How does a small helical protein cover a site where greasy side chains lie among polar and charged ones? Burying hydrocarbon generally pays, while burying a polar group costs it the water around it. Our target, a polyketide cyclase, poses this problem across its strands, helices and loops, and we start from a three-helix minibinder of 72 residues. Every structure and binding effect here is computed, and nothing has been measured.

Target sequence: MITVAGTVSSPLGAEEAFNYLSAFEHTAEWDPGTPVVKKLSEGPVAVGHRYHAEAEFRGKRQTLIYEVVELTGNHIKLRGENKTVISEDSIDVSPDGTGCTVQYTAEFQLKGALRLIEPFMKPAFMSLRDPAMNGLKSALDARAGR

Starting binder: SNHASFHSLLFGMAYQPDFLDAVDDFDKADKEYESIDDDDEDKEEALKKLIAAGKKVIKEMNDFVEKMKKEQ

The predicted pose of the binder on its target:
Amino acid sequence: MITVAGTVSSPLGAEEAFNYLSAFEHTAEWDPGTPVVKKLSEGPVAVGHRYHAEAEFRGKRQTLIYEVVELTGNHIKLRGENKTVISEDSIDVSPDGTGCTVQYTAEFQLKGALRLIEPFMKPAFMSLRDPAMNGLKSALDARAGR
Amino acid sequence: SNHASFHSLLFGMAYQPDFLDAVDDFDKADKEYESIDDDDEDKEEALKKLIAAGKKVIKEMNDFVEKMKKEQ
């Protein structure tokens, strides 16, 4: 398993930040790499709810199904899967003065023969941590400026 | 400036035909290697093919990551 984690600070209050980040159907509003997220389940967010996401890279789209597997007032975990990996993405929001601290944790379980070369794949995943965390901070800062 | 998410590596690789082909070849080489008895003379050649296929997956992954860094 490959684990990539980081934290950012935001001037948003913790409740506001968590409400934005846990409303996964709104991801398309702040993540340009995910232009479509459609909720497949009815009602307010809950464990077992599923989402149809379309990720876009260089003009091509790939479909993923995400499922909420953990939810509290300040924590959400979603599980996604394709033919090469199982991913679990966790968001944890803690108060920090009048703002918050957001921890994003991605866990990748490799499938099939890729498990044999996991130690060689880990550096590539780790090299994208800082750019991804900077992107998350930029999204939160833009919302705070509204 | 542009940002990347943790999903950029996963989704970007899924859209790279050369990477997906390399993963498919690696899975096939692994199944072939595992299907050969340990005392079979063909096992050593199957292991060489498996290692070569695994190296190609790593190369395609590293090439993709380098493209992502240059496009920031």

Each variant makes one edit to the incumbent, the best binder so far, and is compared with it.

## Variant 1: E71Q

Q: What happens when E71Q removes a charge from the end of binder helix 3?

A: Predicted binding is greatly improved, and the edit is kept. E71 forms a salt bridge with target R58, whereas Q71 has no lasting partner. Binder K67 also loses its like-charge approach to R58, and binder F6 gains target F108 and L128. These shifts may outweigh the lost bridge.

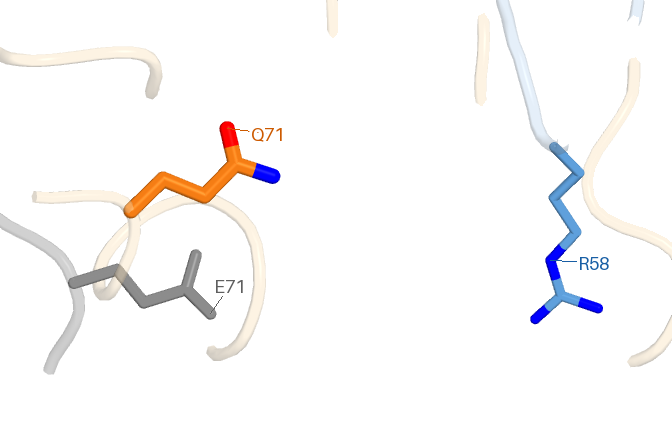
E71Q beside target R58, with the old side chain gray, the new one orange and the target's residues blue. These views use one predicted model apiece and draw its polar contacts as dashes; the text counts only contacts that most of the models share.

## Variant 2: F11A

Q: How does F11A, trimming a helix 1 ring to a methyl group, fare?

A: It comes out behind in the prediction. F11 lies against target A53, E54, A55, Q62, T63 and L64, of which alanine reaches only A55 and Q62. A broad side chain is probably needed to cover these strands, and F11 stays.

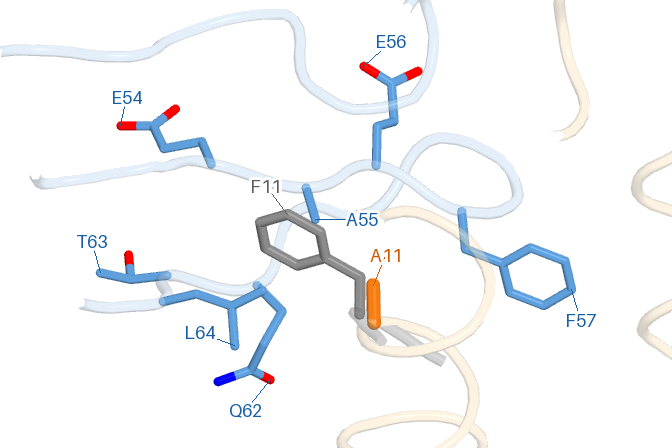
F11A with target E54, A55, Q62, T63 and L64.

## Variant 3: F19I

Q: Can a branched hydrocarbon replace a ring in helix 2, as in F19I?

A: The modelled interaction gets weaker, so F19 remains. Phenylalanine touches target T84 and M121, while isoleucine makes no persistent contact. Both are hydrophobic, which suggests that reach matters here.

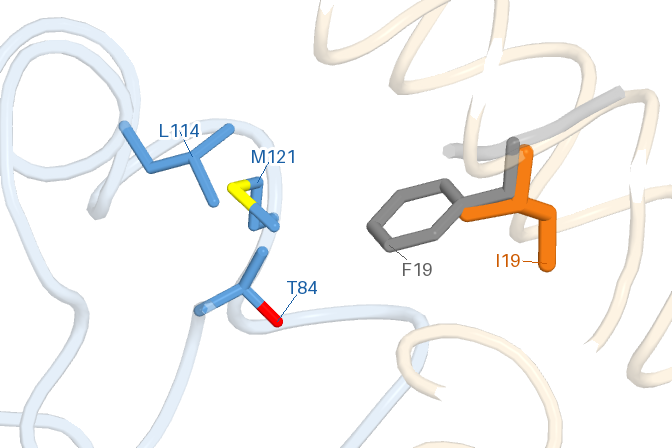
F19I with target T84, L114 and M121.

## Variant 4: F6L

Q: What about exchanging a helix 1 ring for leucine, with F6L?

A: This is predicted to be very damaging and is dropped. F6 nestles among target V4, Y104, A106, F108, L128 and A132. Leucine retains only V4, Y104 and A106, apparently leaving the hydrophobic pocket partly unfilled.

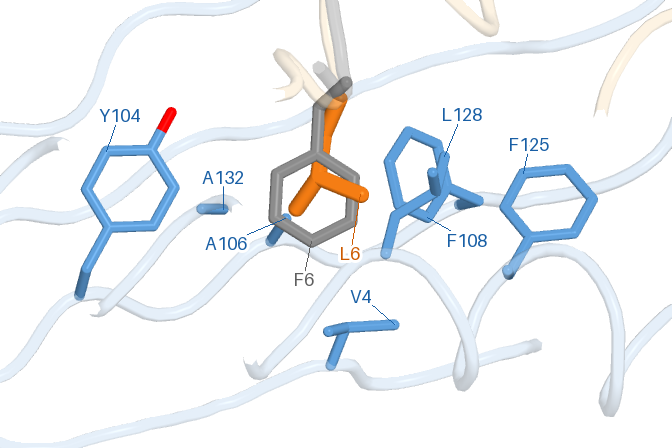
F6L among target V4, Y104, A106, F108, L128 and A132.

## Variant 5: M61F

Q: Suppose M61F puts a ring in helix 3. What follows?

A: Predicted binding is improved, and the incumbent now carries E71Q and M61F. Methionine meets target M121, A124 and F125, while phenylalanine keeps only M121 and A124, so these contacts do not explain the gain. Perhaps the stiffer ring fits this nonpolar surface with less loss of freedom.

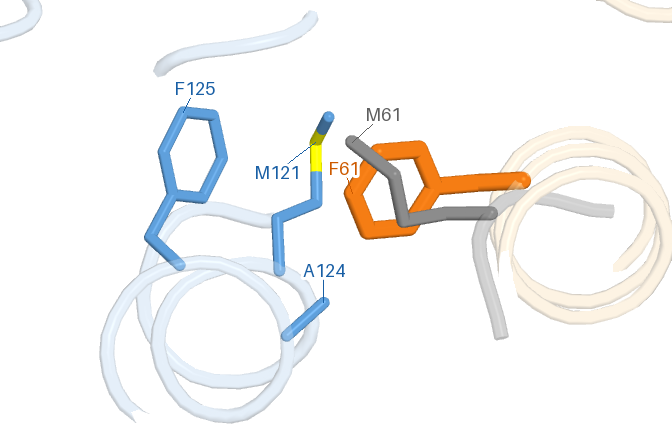
M61F with target M121, A124 and F125.

## Variant 6: A14R

Q: How does the site respond to A14R, a long, charged side chain in helix 1?

A: The modelled interaction gets much weaker, and A14 is retained. Alanine rests against target N82, whereas arginine hydrogen-bonds to target S87, and other helix 1 contacts rearrange. That bond probably cannot repay the cost of accommodating so much bulk and charge.

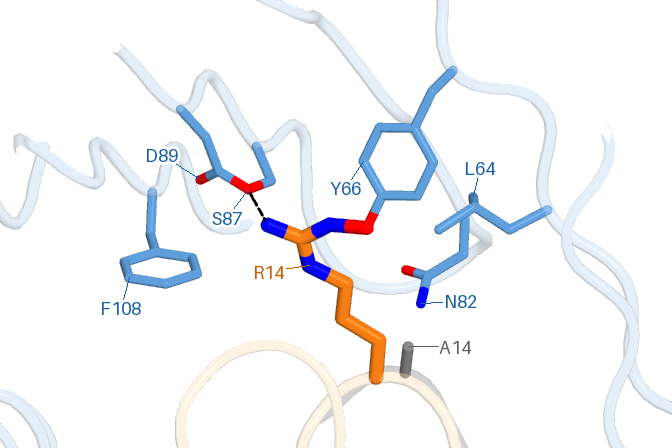
A14R near target Y66, N82, S87 and D89, with the old binder laid onto the new pose.

## Variant 7: D24N

Q: Does neutralizing an acid in helix 2 with D24N make a difference?

A: Predicted binding is essentially unchanged, so the incumbent stands. Binder D24 pairs with target K83, and asparagine gives up that salt bridge without a replacement. The pair seems to contribute little, possibly because water competes for both charges.

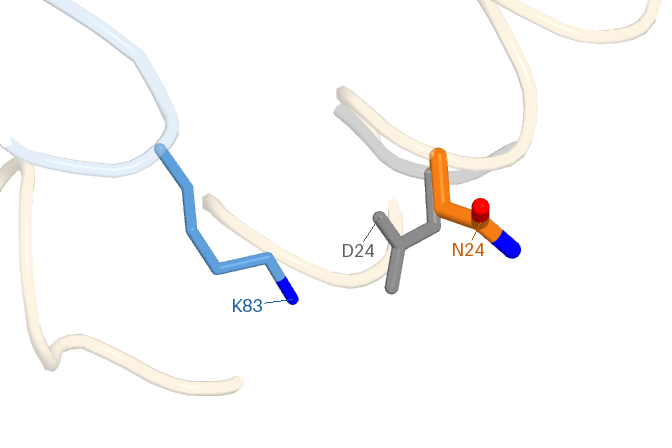
D24N beside target K83.

## Variant 8: L10Q

Q: What if L10Q brings a polar amide into helix 1?

A: It is predicted to be tolerated, with no clear gain, and L10 stays. Leucine contacts target V85, S87 and F108. Glutamine loses V85 but hydrogen-bonds to target Y66 and D89, and through its backbone to target N82. These partners plausibly offset the cost of burying an amide.

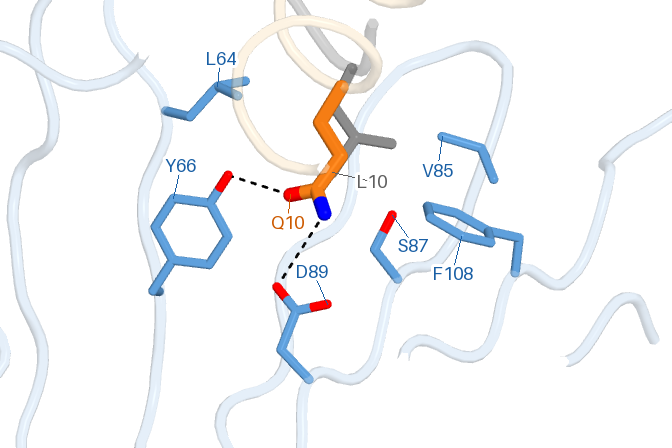
L10Q among target Y66, V85, S87, D89 and F108.

## Variant 9: Q16H

Q: Where does Q16H, in the loop after helix 1, leave us?

A: About level in the prediction, with the same incumbent. Glutamine and histidine both lean on target F57, and no other contacts change, so either seems adequate here.

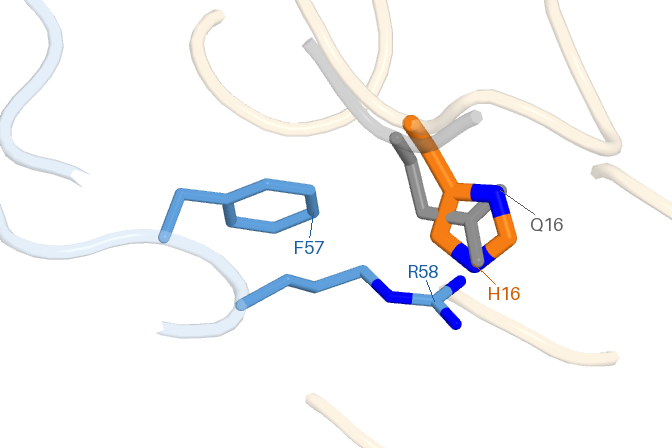
Q16H with target F57 and R58.

## Variant 10: V57D

Q: V57D swaps a helix 3 valine for an acid of similar size. What would you expect?

A: The edit is computed to be strongly unfavorable and is discarded. Both side chains touch target I117, but its hydrocarbon offers a carboxylate nothing in return for lost water. The likely problem is therefore chemical mismatch, even though the contact survives.

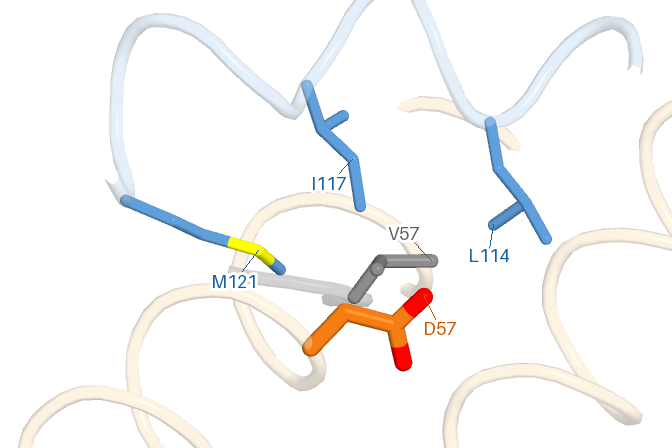
V57D near target L114, I117 and M121.

## Variant 11: M68V

Q: What does M68V, a shorter side chain late in helix 3, do?

A: The modelled interaction stays about as strong, and the edit is not adopted. Neither the incumbent's methionine nor the valine engages the target consistently, which probably explains the indifference.

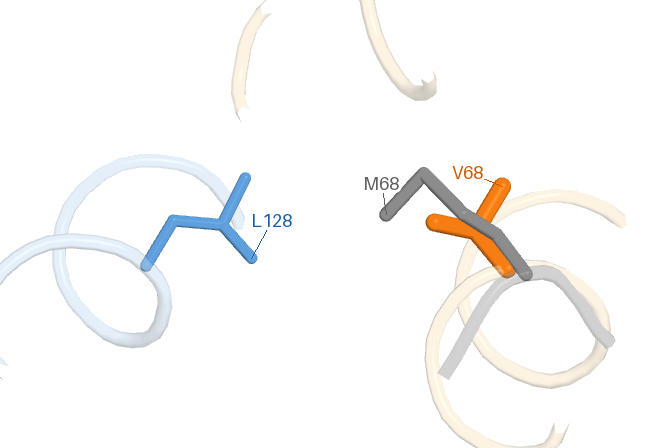
M68V with target L128.

## Variant 12: F61I

Q: Returning to binder position 61, how does F61I compare?

A: It falls far behind in the prediction, and F61 stays. The ring sits against target M121 and A124, but the isoleucine variant cannot be placed reliably, so its contacts offer no explanation.

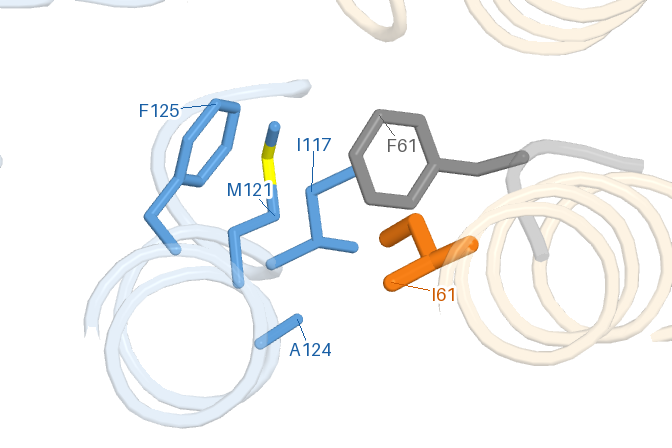
F61I with target I117, M121, A124 and F125.

## Variant 13: F61V

Q: And valine at the same position, F61V?

A: Predicted binding is sharply reduced, leaving the incumbent in place. Again the modelled arrangement is too uncertain to say what becomes of the contacts with target M121 and A124. Isoleucine and valine branch next to the backbone, so they may lack the reach of methionine and phenylalanine or fit this helix less comfortably.

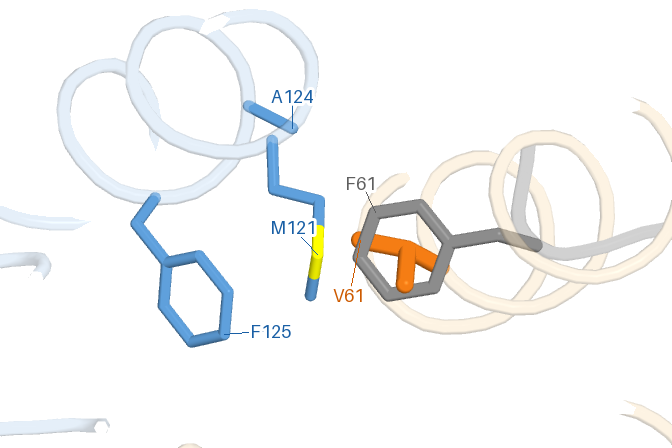
F61V with target M121, A124 and F125.

## Variant 14: H3Q

Q: Near the binder's N-terminus, what is the effect of H3Q?

A: It is computed to be roughly neutral and is not carried forward. Histidine only grazes target P32 and G33, while glutamine settles against P32. This peripheral contact appears to matter little.

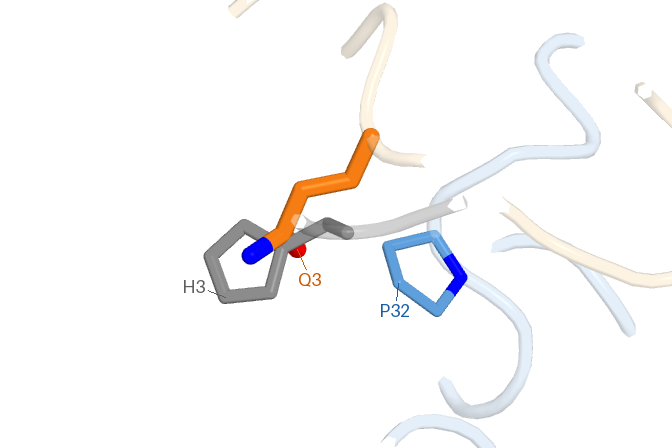
H3Q beside target P32.

## Variant 15: L9T

Q: How does helix 1 take to the smaller, more polar side chain of L9T?

A: The edit is predicted to be highly damaging, so L9 remains. Leucine and threonine both contact target F125 and L128, although neighboring binder L10 loses target F108. Threonine probably covers this greasy patch less fully and brings it a poorly matched hydroxyl. It is also less suited to helices.

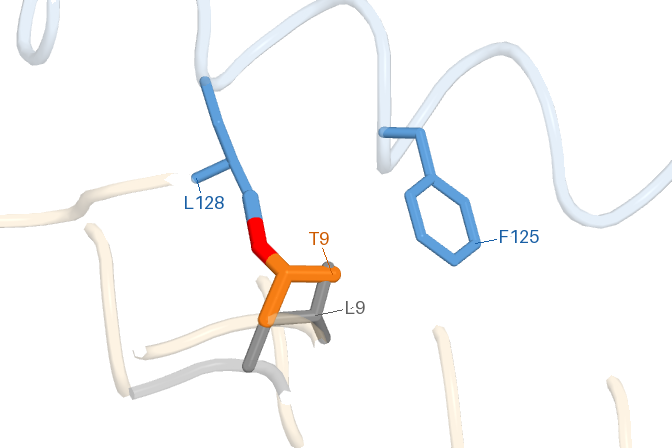
L9T with target F125 and L128.

## Variant 16: Y15D

Q: What comes of Y15D, which replaces a helix 1 aromatic with a short acid?

A: Predicted binding is reduced, and Y15 is kept. Tyrosine lies against target Q62 and hydrogen-bonds to the backbone of target T63, whereas aspartate keeps only Q62. Losing that bond may contribute, as may binder M13 losing target T84 and F125.

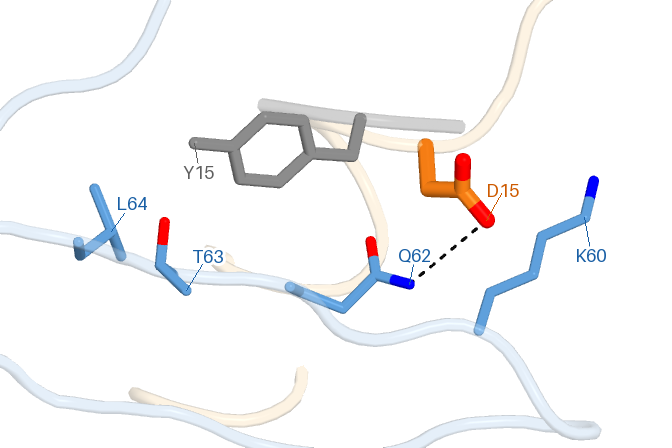
Y15D with target K60, Q62, T63 and L64.

## What this target wants

The best design combines E71Q and M61F and comes out far ahead of the start in the prediction, with a confidently modelled interface.

Final binder: SNHASFHSLLFGMAYQPDFLDAVDDFDKADKEYESIDDDDEDKEEALKKLIAAGKKVIKEFNDFVEKMKKQQ

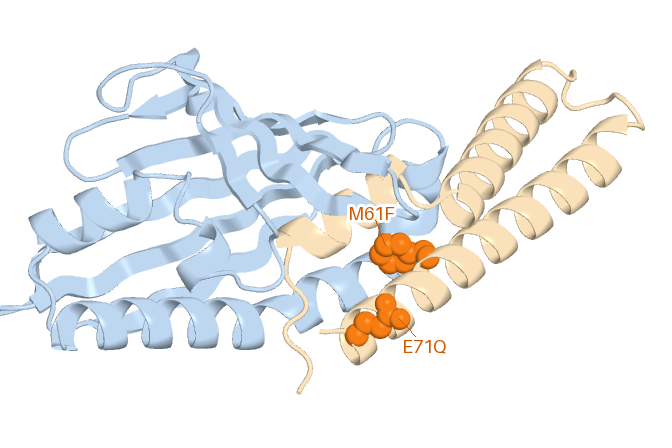
The final complex, with the target pale blue, the binder pale orange and the side chains from E71Q and M61F as orange spheres.

The predictions favor hydrophobic side chains of the right size and shape. In binder helix 1, that means F6 filling the pocket around target Y104 and F108, L9 covering target F125 and L128, and F11 and Y15 lying along the strands near target Q62, with small alanine preferred to arginine at position 14. In the other helices, binder F19 and F61 reach target M121, and nonpolar V57 meets target I117.

They disfavor shrinking these rings, putting threonine at binder position 9, placing aspartate at 15 or 57, and using isoleucine or valine at 61. The edits tried at 3, 16, 24 and 68 are tolerated, as is glutamine at 10, where it finds hydrogen-bond partners. Neither salt bridge tested is needed for predicted binding, and at binder position 71 neutral glutamine is strongly favored over glutamate.